# A nanobody interface on a PadR-family regulator

The target is a bacterial protein containing a PadR transcription regulator N-terminal domain. The binder, a 124-residue nanobody, meets it at a site built from helices, strands and connecting loops.

Target sequence: MTQRHGFIGEFEQMVLLAVLQLGTAAYGPDISDELEQKANRRVSRGALYSSLDRLKHKGFLRWEIEGATSERGGHPKRRFEVTPAGLKALRAAHQALANLTAGLEEVLG

Starting nanobody: QVQLQESGGGLVQAGESLRLSCAASGGTSSINAMGWFRQAPGKEREFVASISFVRETTYAMDFVKGRFTISRDNSKNTLYLQMNSLKPEDTAVYYCAALNPSVTFGSADFYDYWGQGTQVTVSS

Every structure and binding outcome here is computed rather than measured. Residues are numbered sequentially along each chain, not by an antibody scheme. All edits are to the binder, and each design is made from and compared with the parent, the best design so far.

## CDR2 and CDR3 around target Q21, T24 and E81

Problem: Does T104->W/S107->T enhance binding? Binder T104 hydrogen-bonds to target T24, while S107 bonds to target R62 and, through its backbone, E81.

Solution: No, it reduces predicted binding. The design has no reliable pose. Tryptophan may be too bulky for threonine's place, but the two edits cannot be judged separately.

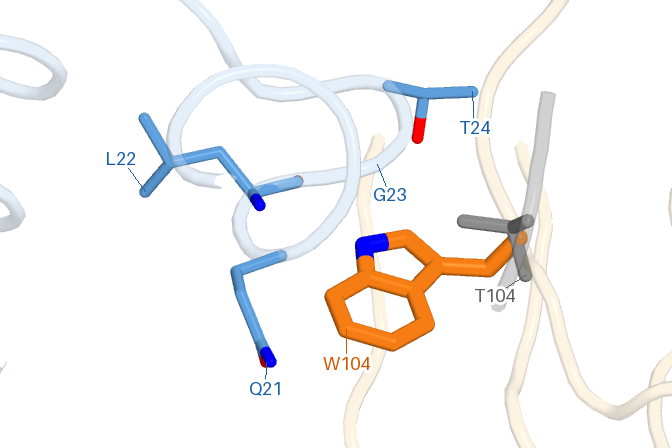
T104->W overlaid on the parent's pose near target Q21, G23 and T24, with the old side chain gray, the new one orange and target residues blue. Dashes in these pictures mark polar contacts in a single prediction; some don't hold up in repeat predictions, and the text doesn't count them.

Problem: Binder R55 hydrogen-bonds to target Q21. Does R55->T leave binding unchanged?

Solution: No, modelled binding goes down. The binder's placement is uncertain, but threonine is probably too short to reach target Q21.

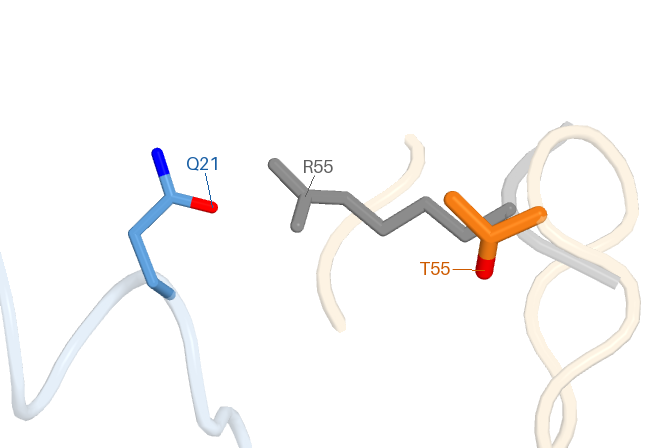
R55->T overlaid on the parent's pose beside target Q21.

Problem: Binder T104 hydrogen-bonds to target T24, and F105 rests against target L20. With T104->E/F105->W, would the binder hold on more firmly?

Solution: No, less firmly, by prediction. No dependable pose emerges to apportion the loss, which could come from the added charge, the larger ring or both.

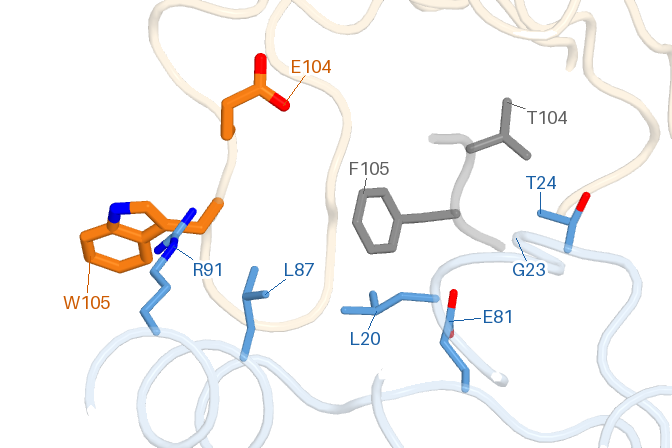
T104->E/F105->W overlaid on the parent's pose near target L20, T24, E81 and L87.

Problem: Say we introduce S50->F/G106->Q, where S50 hydrogen-bonds to target T24 and the G106 backbone to target E81. Gain, loss or no real change?

Solution: A predicted loss, with the binding geometry unresolved. Both edits greatly enlarge small residues, so crowding is plausible.

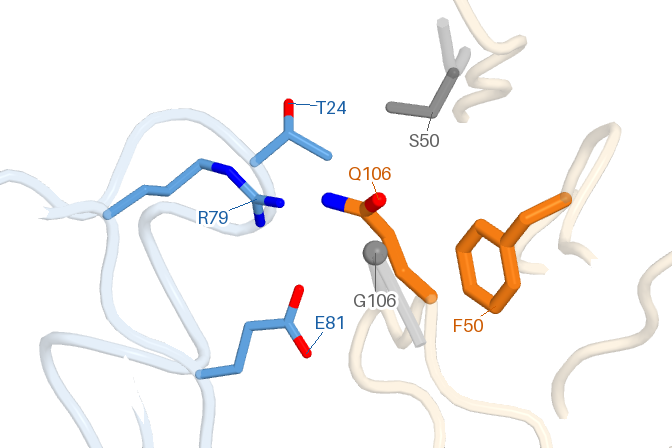
S50->F/G106->Q with target T24, R79 and E81.

Problem: Is G106->Q alone likely to gain or lose affinity? The glycine meets target E81 through a backbone hydrogen bond.

Solution: It is expected to lose affinity, and again the pose is uncertain. Glutamine may not fit where the backbone approaches so closely. Since this edit is unfavorable by itself, the previous design says little about phenylalanine at binder position 50.

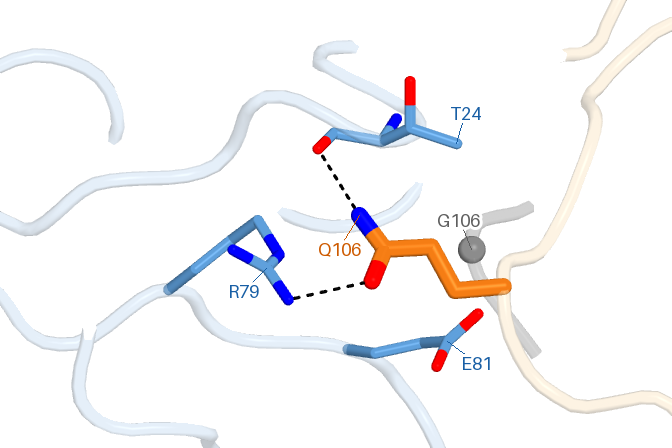
G106->Q with target T24, R79 and E81.

## CDR3 against target L20, R62 and P84

Problem: Binder F110 lies against target T83, P84 and L87. Does F110->Y enhance binding?

Solution: Yes, it enhances predicted binding, and this design becomes the parent. Y110 contacts target E81 and P84 and hydrogen-bonds to the backbone of V82 and T83. Its hydroxyl probably anchors the ring without sacrificing packing. Nearby, binder S107 gains a hydrogen bond to target E81, and binder D109 forms a salt bridge with target R62, though it also nears the like-charged E81.

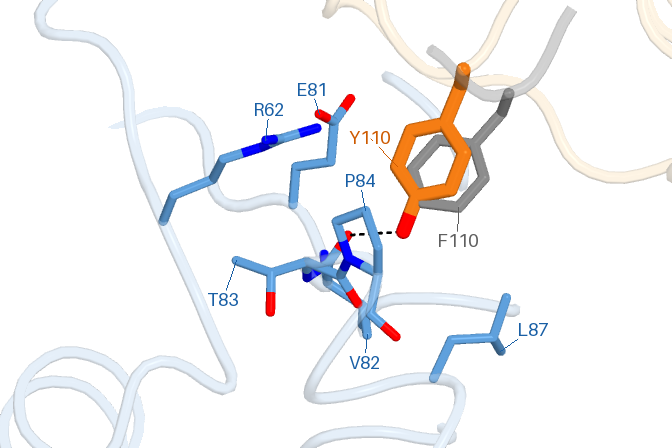
F110->Y with target E81, V82, T83, P84 and L87.

Problem: Does F105->T leave binding unchanged? In the new parent, F105 leans on target L20 and E81.

Solution: No, computed binding goes down sharply. There is no trustworthy pose, but a small polar side chain presumably cannot replace the ring's hydrophobic contact with the leucine.

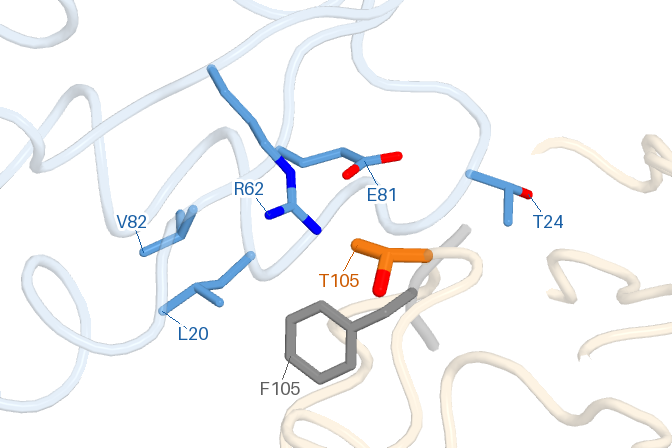
F105->T with target L20, T24 and E81.

Problem: Binder D109 forms a salt bridge with target R62 while sitting near the negative charge of target E81. With D109->M, would the binder hold on more firmly?

Solution: No, far less firmly in the model. M109 settles against target T83 and P84. Contacts shift elsewhere too: binder T104 gains a backbone hydrogen bond with target T24, while binder S50 loses its bond to that residue. Losing the salt bridge seems to outweigh any relief from repulsion.

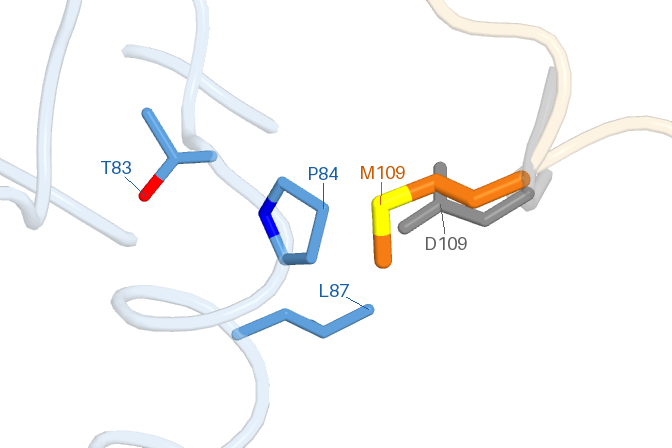
D109->M near target T83, P84 and L87, with the parent overlaid on the new pose.

## Small residues near target T24, R62 and E81

Problem: Say we introduce S50->N, replacing a serine that hydrogen-bonds to target T24. Gain, loss or no real change?

Solution: A predicted gain, and the edit is carried forward. N50 also bonds to target T24, so the contacts do not explain the improvement. The longer amide may simply reach its partner more comfortably.

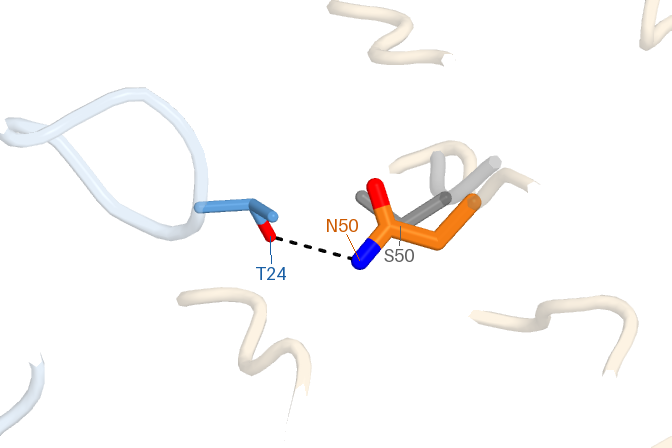
S50->N beside target T24.

Problem: Is P101->S/G106->A likely to gain or lose affinity? P101 has no consistent contact with the target, and the G106 backbone bonds to target E81.

Solution: It is expected to gain affinity, and both edits join the parent. S101 likewise makes no lasting contact, A106 keeps the backbone bond, and binder Y110 stops touching target E81. The contacts offer no clear cause. A change in loop shape or flexibility is possible, but neither edit can be credited alone.

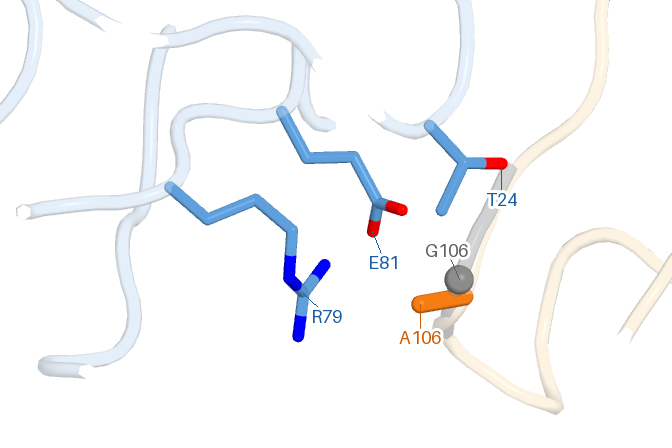
G106->A with target T24, R79 and E81.

Problem: Binder S107 hydrogen-bonds to target R62 and E81, and its backbone also bonds to E81. Does S107->L enhance binding?

Solution: No, it reduces predicted binding. Leucine touches both residues and keeps the backbone bond, but the side-chain bonds vanish, as does the salt bridge from binder D109 to target R62. The serine hydroxyl probably helps organize this charged cluster.

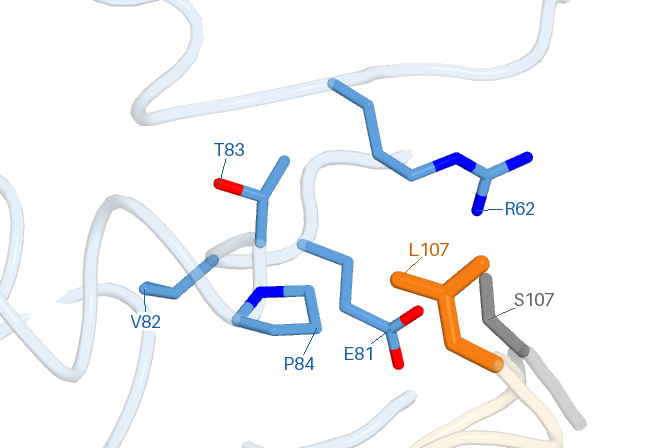
S107->L with target R62, E81 and P84.

Problem: Does D109->Y leave binding unchanged? D109 now pairs with target R62 and rests on target P84.

Solution: No, modelled binding goes down. Y109 retains the proline contact but not the salt bridge, and binder S107 loses its side-chain bonds to target R62 and E81. As with methionine, packing appears a poor substitute for the negative charge.

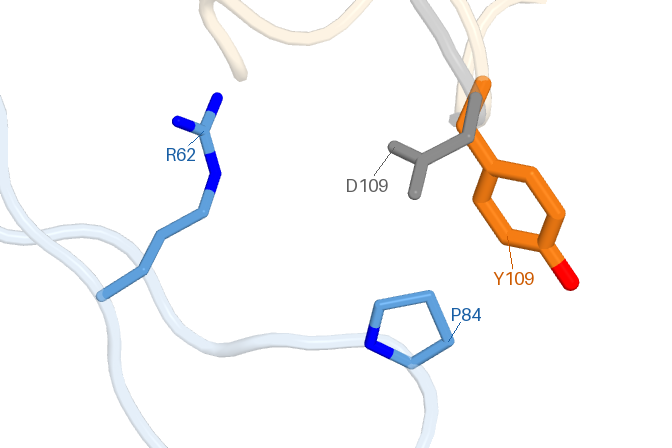
D109->Y with target R62 and P84.

## Target L20 to T24 and the neighboring E81 patch

Problem: Binder R55 lies along target Q21, hydrogen-bonding to its side chain and backbone. With R55->F, would the binder hold on more firmly?

Solution: No, it is predicted to hold less firmly. F55 finds no stable contact, probably because a nonpolar ring cannot supply arginine's hydrogen bonds.

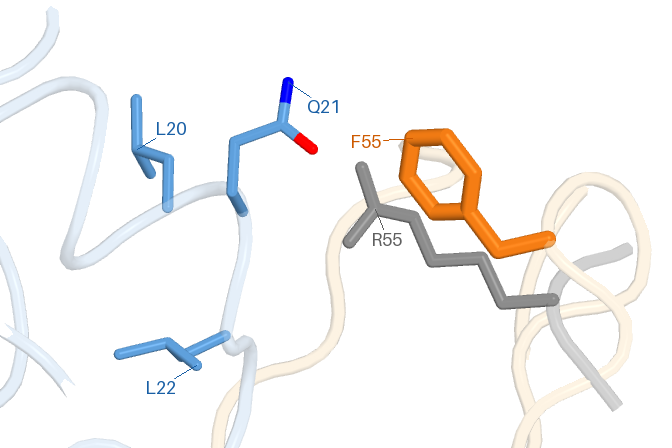
R55->F with target L20, Q21 and L22.

Problem: Say we introduce F105->W alone, replacing the ring that touches target L20 and E81. Gain, loss or no real change?

Solution: A large predicted loss. W105 stays on target E81 but leaves L20, and binder Y110 loses its bond to the backbone of target T83. New contacts, including a salt bridge from binder D62 to target K77, do not compensate. The larger ring likely fits poorly and disturbs the loop.

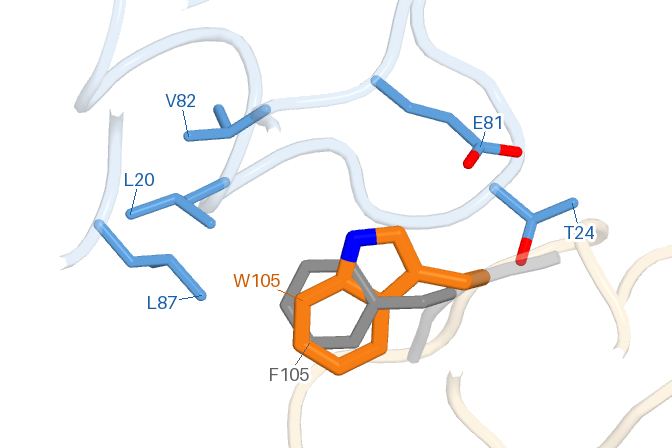
F105->W with target L20, E81 and L87.

Problem: Is R55->E, which replaces the arginine bonded to target Q21, likely to gain or lose affinity?

Solution: It is expected to lose a great deal. E55 does not engage the target consistently. Glutamate is shorter and cannot donate a hydrogen bond to a carbonyl oxygen, which may explain the loss.

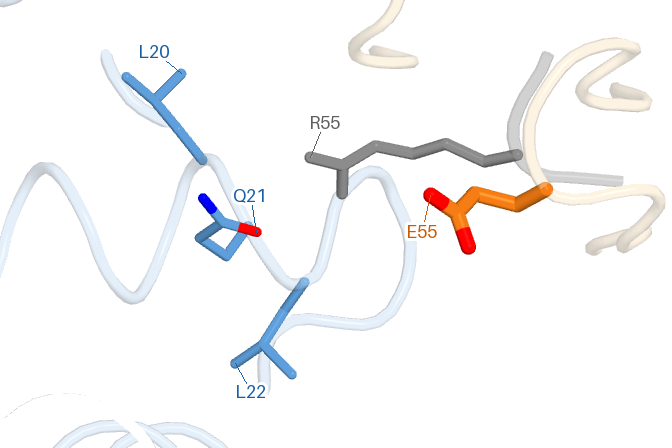
R55->E with target L20, Q21 and L22.

Problem: Does S107->T/Y110->R enhance binding? S107 hydrogen-bonds to target R62 and E81. Y110 bonds to the backbone of target V82 and T83 and covers those residues, P84 and L87.

Solution: No, it greatly reduces predicted binding. R110 forms a salt bridge with target E81 and keeps the V82 bond and P84 contact, but leaves T83 and L87 and approaches the positive R62. T107 touches target R62 without bonding to it, and binder F105 comes off target L20. Repulsion and lost packing may both contribute, though each edit's share is unknown.

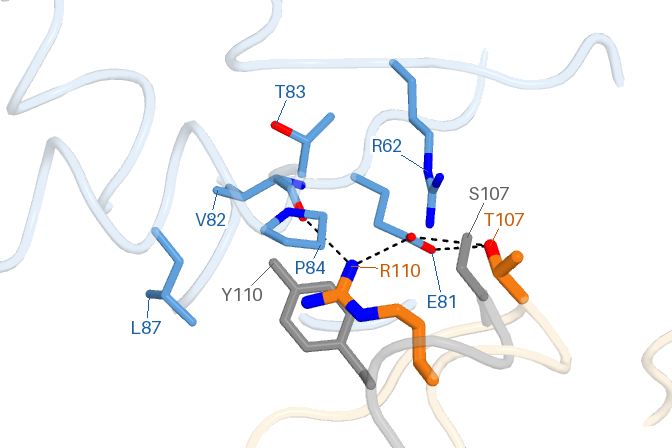
S107->T/Y110->R with target R62, E81, V82, T83, P84 and L87.

Problem: Does R55->Y leave binding unchanged? The parent's arginine bonds to the backbone and side chain of target Q21.

Solution: No, computed binding falls steeply. Y55 has no persistent partner despite its hydroxyl. Together with the other replacements here, this suggests that the position needs both arginine's flexible reach and its hydrogen-bond donors.

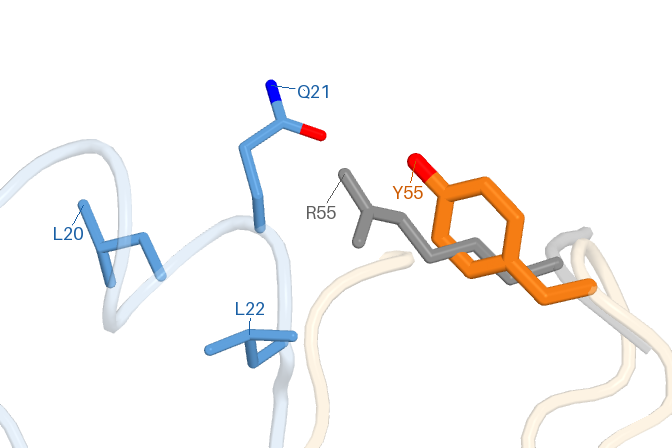
R55->Y with target L20, Q21 and L22.

Problem: Binder T104 hydrogen-bonds to the backbone and side chain of target T24. With T104->Y, would the binder hold on more firmly?

Solution: No, far less firmly, by prediction. No credible pose shows the new contacts. Tyrosine carries its hydroxyl much farther out, so it probably crowds the target loop that threonine bonds to at close range.

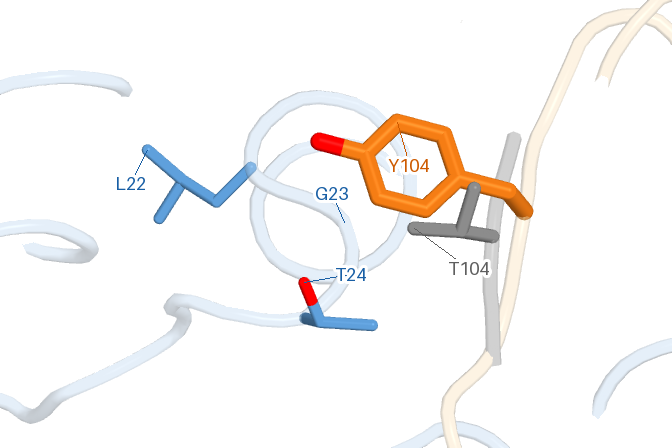
T104->Y with target L22, G23 and T24.

## The whole interface

The best design carries S50->N/P101->S/G106->A/F110->Y. It is predicted to bind far better than the starting nanobody, and its interface is modelled with confidence.

Final nanobody: QVQLQESGGGLVQAGESLRLSCAASGGTSSINAMGWFRQAPGKEREFVANISFVRETTYAMDFVKGRFTISRDNSKNTLYLQMNSLKPEDTAVYYCAALNSSVTFASADYYDYWGQGTQVTVSS

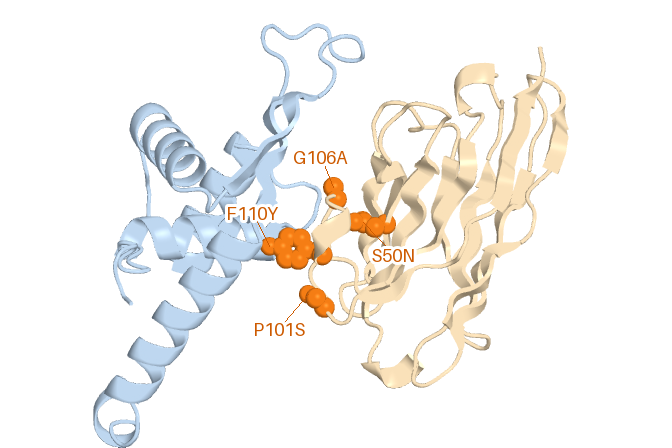
The final complex, with the target pale blue, the binder pale orange and side chains that differ from the start as orange spheres.

Along target L20 to T24, the predictions favor a binder with arginine at 55 to reach target Q21, compact hydrogen-bonding side chains at 50 (asparagine) and 104 (threonine) for target T24, and phenylalanine at 105 against target L20. Binder F47, Y59 and V103 also contact this stretch, but no design tests them.

Around target R62 and E81 to L87, they favor a binder with serine at 107 and aspartate at 109 to engage the charged residues, and tyrosine at 110 to combine ring packing with bonds to the target backbone. Binder position 106 is best kept small, with alanine supported only alongside serine at 101.

The predictions argue against bulky residues at binder positions 104 and 106, against shrinking or enlarging the ring at 105, and against trading the polar interactions of 55, 107 or 109 for hydrophobic contact.